Scientist: A glutamate sits at the heart of this site, hemmed in by binder side chains. It belongs to our target, a HEAT repeat domain-containing protein from Gammaproteobacteria.

The target sequence is: MNAQEFAEVVELLKSKDAMTYEDGYFSLLGNVDRYLAELVALMQAEAEPSMRGKYIELLGDCSTKEVIPILEAELSSSHREVRFWAYSQLAHNDHPEAKEISRKYKEDNPNEDWY

The starting minibinder, 73 residues long, is: RKEEIEEIGREAAAQWEQFKKRYTPKKALQAIKRFILTHPLQNDITVNEDFDNELVRALFGDQADEVRDFVMQ

Folding the sequences together gives this model.
Amino acid sequence: MNAQEFAEVVELLKSKDAMTYEDGYFSLLGNVDRYLAELVALMQAEAEPSMRGKYIELLGDCSTKEVIPILEAELSSSHREVRFWAYSQLAHNDHPEAKEISRKYKEDNPNEDWY
Amino acid sequence: RKEEIEEIGREAAAQWEQFKKRYTPKKALQAIKRFILTHPLQNDITVNEDFDNELVRALFGDQADEVRDFVMQ
Repeated sequence: MNAQEFAEVVELLKSKDAMTYEDGYFSLLGNVDRYLAELVALMQAEAEPSMRGKYIELLGDCSTKEVIPILEAELSSSHREVRFWAYSQLAHNDHPEAKEISRKYKEDNPNEDWY
Repeated sequence: RKEEIEEIGREAAAQWEQFKKRYTPKKALQAIKRFILTHPLQNDITVNEDFDNELVRALFGDQADEVRDFVMQ
């Protein structure tokens, strides 16, 4: 996926139409590592919690440890949707460090209402 | 509460039929999970109870256990 194709697919993610969003999401899977910095910047600039959470879900497809502290930082969000996606992506990450962060978060926040 | 769950269920069922036409079964399950978890009514209710066996059975019938396990991962 080249930079022009990446930019076009990112516009699909902003659609309110579920089919259009899913086309964009599935096109980005397998390309997250290559565009990690760009996706992190998009996530960090997004103020709307639902959209920010969607970027966080995409970042969870990153295969390297570089994403772990980025996801961990989102556990401090004031928005439940953002905290949910950060927790979910850390809990399902293959790296033991990410799983330990999610375990400690759950231990420290036993009554957190995700929905 | 019951009425809100039924509304989410009707919308999800309609969207599920569209996802099944476009995507493979695994992708369609991922897409419906995102649709349900980002539904506007979630901001007004706790949705964890809405993913219980009753809701998923109503939407997905014989596939309910597979869908529930996938969503709850």

Colleague: That glutamate is the target's E22. Every structure and binding effect here is computed, not measured. Each design is made from the best so far, called the reference, and compared with it.

Scientist: Would you expect F19Y with L37P to loosen the binder's hold?

Colleague: Yes, the predicted hold loosens. In helix 1, binder F19 rests against target A18, M19 and E22, while L37 in helix 2 meets target F84, W85 and Y115. The variant cannot be placed reliably. Proline may disrupt the helix, but the added tyrosine hydroxyl could also contribute.

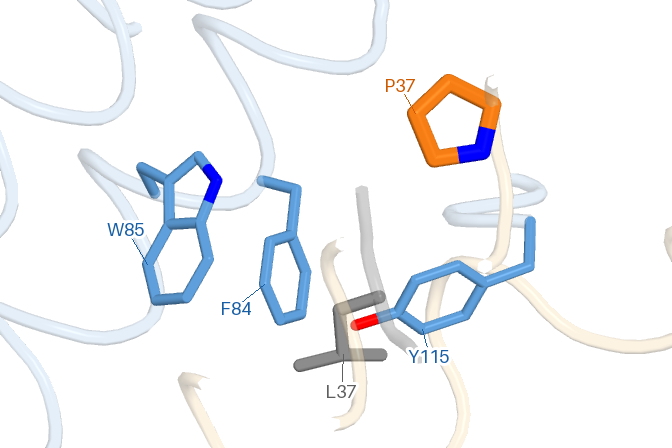
L37P is overlaid on the earlier pose near target F84, W85 and Y115, with the old side chain gray, the new one orange and target residues blue. Throughout, dashed lines are the polar contacts of just the one model drawn; the text follows the consensus of the predictions, so the two can differ.

Scientist: Assuming A31E were built, would it beat the reference?

Colleague: Probably not; it is predicted to fall far short. Binder A31, in helix 2, lies against target E22, and with glutamate there no dependable arrangement emerges. A longer, negative side chain presumably crowds and repels that target acid.

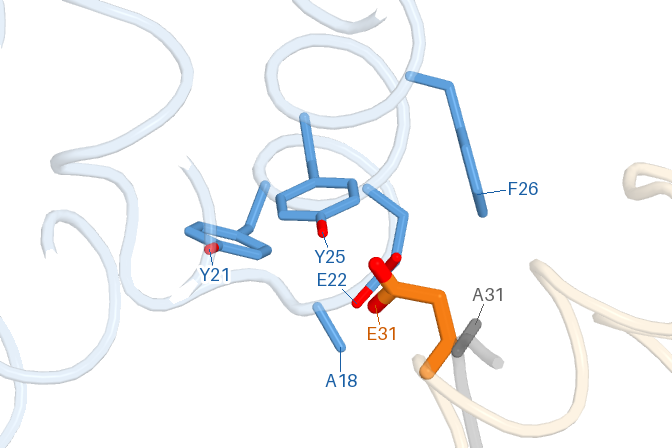
A31E is overlaid on the earlier pose beside target A18, Y21, E22, Y25 and F26.

Scientist: What verdict would you give I45R?

Colleague: Neutral; predicted binding is flat. The binder's loop residue I45 has no lasting contact, and arginine only grazes target Y115, apparently adding little. The reference stays.

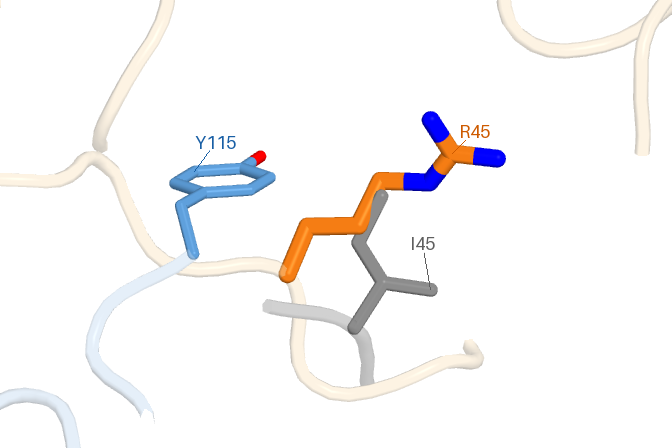
I45R is shown near target Y115, with the old binder overlaid on the new pose.

Scientist: Does Q18F with Q42M make the association less stable?

Colleague: Yes, the modelled association becomes less stable. Binder Q18 in helix 1 brushes target M19, and Q42 in helix 2 leans on target Y115. Both mutations replace a polar amide with a hydrophobic group, but the new contacts are uncertain, and neither can be blamed alone.

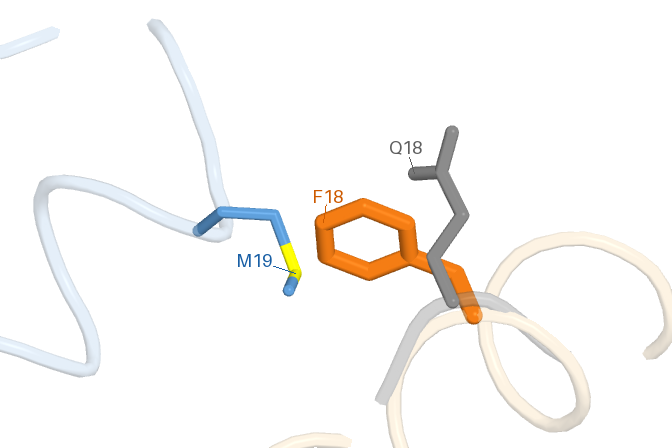
Q18F is overlaid on the earlier pose beside target M19.

Scientist: Is it true that K27A binds more poorly than the reference?

Colleague: Yes, according to the prediction. Binder K27, in helix 2, lies along target F26, and the alanine variant has no clear placement. Lysine's hydrocarbon stem can cover an aromatic ring that a lone methyl probably cannot reach.

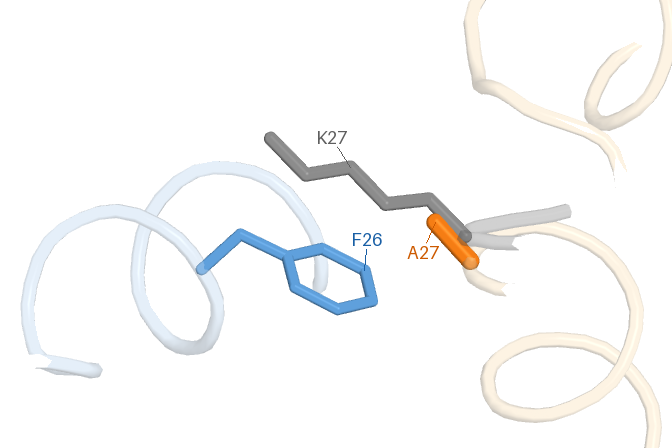
K27A is shown with target F26.

Scientist: Would you expect Q30N to loosen the hold?

Colleague: Yes, it is expected to loosen. Binder Q30, a turn further along helix 2, also touches target F26. Asparagine keeps the amide but is a carbon shorter, so reach may be the problem, although its contacts are unresolved.

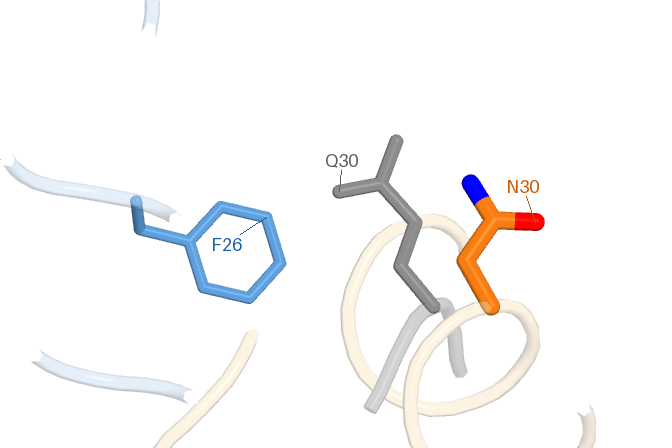
Q30N is shown with target F26.

Scientist: If Q73P were built, would it outdo the reference?

Colleague: Probably not; they are predicted to be even. The binder's last residue skims target H92 as either glutamine or proline, and has no helix to break. Binder T46 loses its contact with target Y115 at no evident cost. The mutation is not kept.

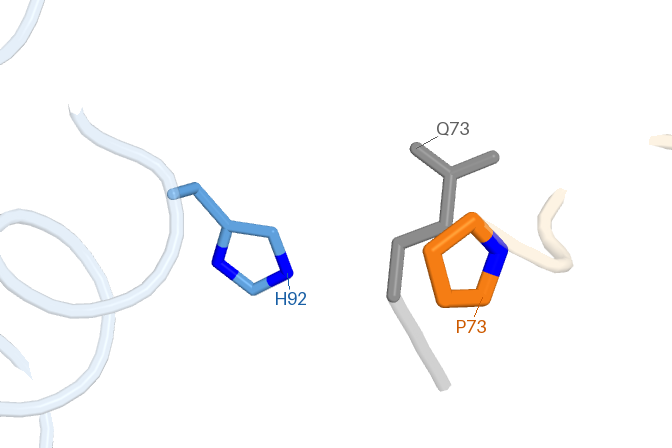
Q73P is shown with target H92.

Scientist: What is your verdict on R22V?

Colleague: Unfavourable; computed binding goes down. From helix 1, binder R22 presses against target M19 and forms a salt bridge with target D23. The variant's position is uncertain, but short, uncharged valine cannot make that bridge, which likely accounts for some of the loss.

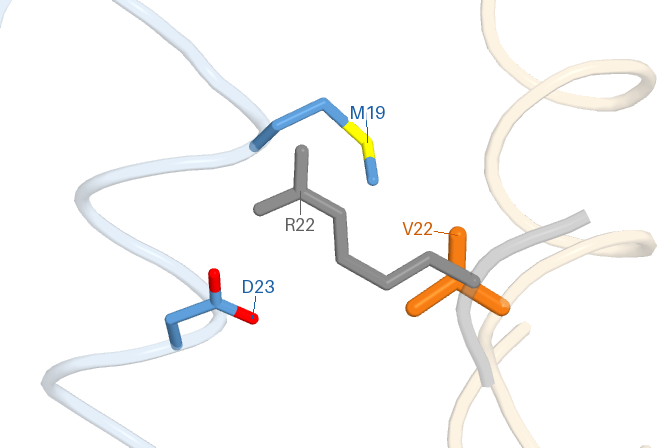
R22V is shown with target M19 and D23.

Scientist: Does K27I destabilize the association?

Colleague: Yes, predicted stability drops. Where lysine meets target F26, no contact can be assigned to isoleucine with confidence. Since alanine also loses, hydrophobicity alone seems insufficient. The position may need lysine's flexible length, or its positive charge near an acidic surface.

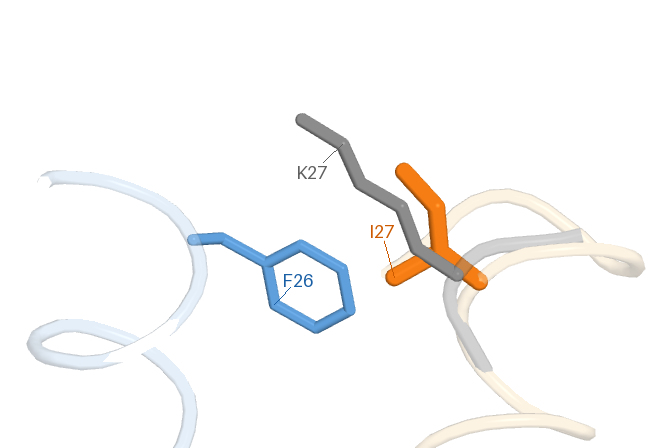
K27I is shown with target F26.

Scientist: Is it true that Q18A with I45L binds more poorly?

Colleague: No, it is predicted to bind more strongly, and it becomes the reference. Binder A18 brushes target M19 just as glutamine does, and L45 gains a glancing contact with target R80 where isoleucine has nothing steady. Such light contacts hardly explain the gain. Alanine may stabilize helix 1, but neither mutation is tested alone.

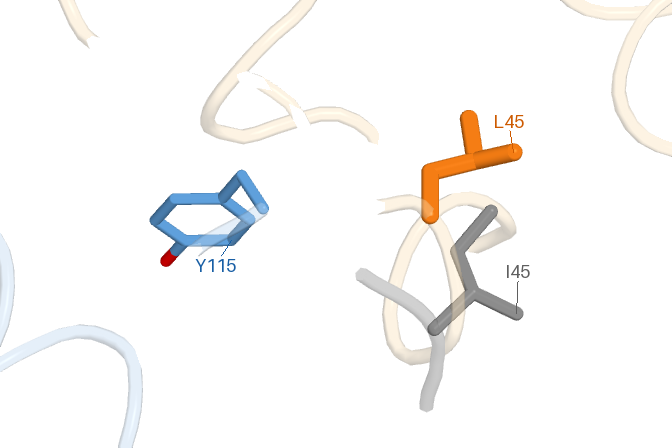
I45L is shown near target Y115, with the old binder overlaid on the new pose.

Scientist: Would you expect F35L to loosen this reference's hold?

Colleague: Yes, the modelled hold loosens greatly. Binder F35, in helix 2, sits against the target's A18, and with leucine the binder finds no convincing position. Both side chains are hydrophobic, so the ring's size and flat shape probably matter, at the interface or within the binder's own fold.

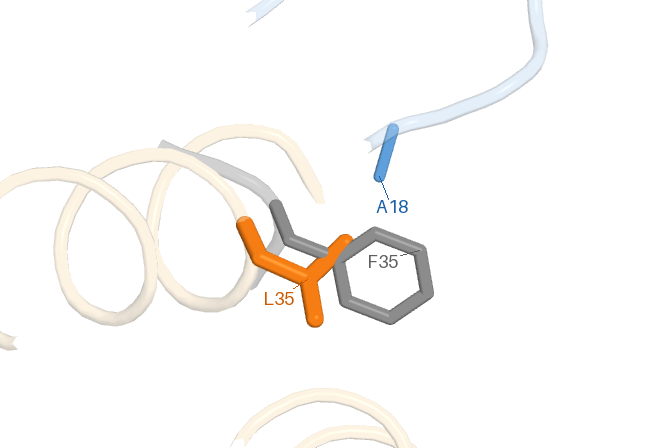
F35L is shown with target A18.

Scientist: Assuming Y23K with T38S were built, would it beat the reference?

Colleague: Probably not; its predicted binding is far weaker. Binder Y23, in a loop, nestles among target M19, E22 and F26, hydrogen bonding to the target's D23 side chain and the backbone of M19 and D23. Binder T38, in helix 2, contacts target K54. The variant's contacts are unclear. Losing tyrosine's ring and hydroxyl is a plausible cause, but threonine's missing methyl could matter too.

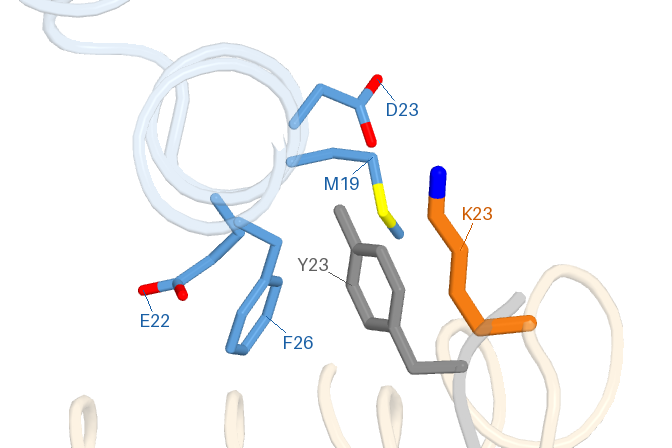
Y23K is overlaid on the earlier pose among target M19, E22, D23 and F26.

Scientist: How would you judge Q30S with R34E?

Colleague: Very unfavourable; predicted binding falls steeply. In helix 2, binder R34 forms salt bridges with target E22 and E57 and lies against target Y25. No reliable complex emerges for the variant, but glutamate would presumably turn that attraction into repulsion. Serine also shortens binder Q30 beside target F26, so the charge reversal cannot take all the blame.

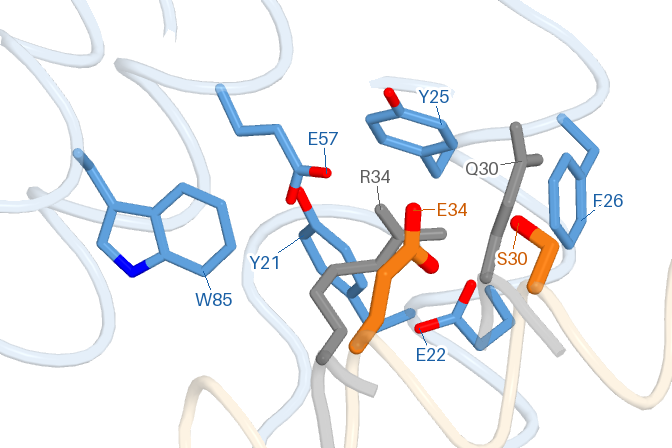
R34E and Q30S are overlaid on the earlier pose near target Y21, E22, Y25, F26, E57 and W85.

Scientist: Does P40V make the association less stable?

Colleague: No, the computed association becomes more stable, and the mutation joins the reference. Binder P40, in helix 2, has no persistent contact, and valine only just reaches target R80. Nearby, however, binder L41 now meets target E81 and F84, and binder D44 gains a salt bridge with target R80. Removing proline may let this stretch of helix settle against the target.

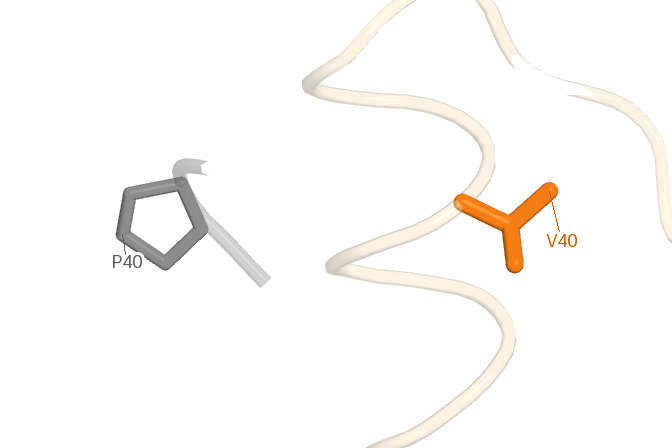
P40V is shown with the old binder overlaid on the new pose and no target residue close enough to draw.

Scientist: In your opinion, does Q63D bind more poorly than the reference?

Colleague: No, predicted binding is comparable. Neither glutamine nor aspartate engages the target from this spot in helix 5, so the added charge probably has little to act on. The reference is unchanged.

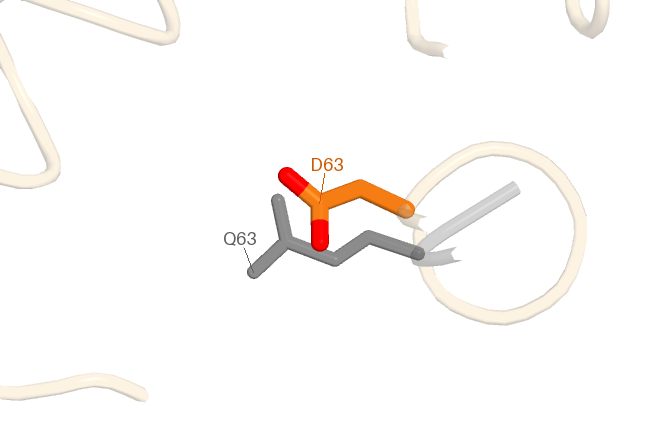
Q63D is shown with no target residue close enough to draw.

Scientist: Would you expect D50F to loosen the hold?

Colleague: No, the predicted hold tightens greatly, and the mutation is kept. Position 50, in the binder's helix 3, makes no steady target contact before or after. Elsewhere, binder L41 gains contact with target W114, and binder T46 with target D113 and W114. The effect looks indirect: exchanging a charge for an aromatic ring may alter the binder's internal packing and reposition the preceding loop.

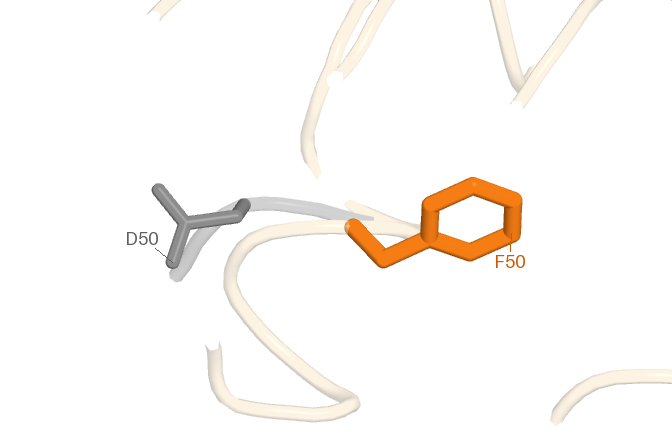
D50F is shown with no target residue near enough to draw.

Scientist: Which design is best overall?

Colleague: The one carrying Q18A, P40V, I45L and D50F. It is predicted to bind far better than the start, with a confidently modelled interface.

Its sequence is: RKEEIEEIGREAAAQWEAFKKRYTPKKALQAIKRFILTHVLQNDLTVNEFFDNELVRALFGDQADEVRDFVMQ

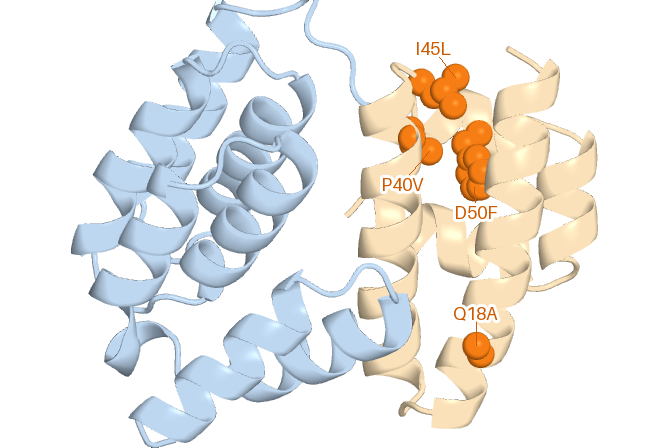
The whole final complex shows the target in pale blue and the binder in pale orange, with Q18A, P40V, I45L and D50F as orange spheres.

Scientist: So what does this target want from a binder?

Colleague: Around the target's acidic E22, D23 and E57, the predictions favor arginine at binder positions 22 and 34, with small alanine at 31. They favor the binder's long K27 and Q30 against target F26, its aromatic F19, Y23 and F35 along the target stretch from A18 to F26, and its hydrophobic L37 against target F84 and W85. The case for positions 19, 23, 34 and 37 rests on contacts and paired mutations.

The best design also engages the target's tail. Binder L41 meets target F84 and W114, binder T46 lies along target D113 to Y115, and binder M72 touches Y115. Binder V47 and N48 form backbone hydrogen bonds with target W114 and Y115, respectively. Binder Q42 hydrogen bonds to target S50, and the backbones of binder L41 and L45 to target R80.

Supporting that interface, the predictions favor valine over proline at binder position 40, phenylalanine at 50, and alanine at 18 paired with leucine at 45. They argue against proline in helix 2, acids facing target E22, and shorter side chains at binder positions 22, 27, 30 and 35.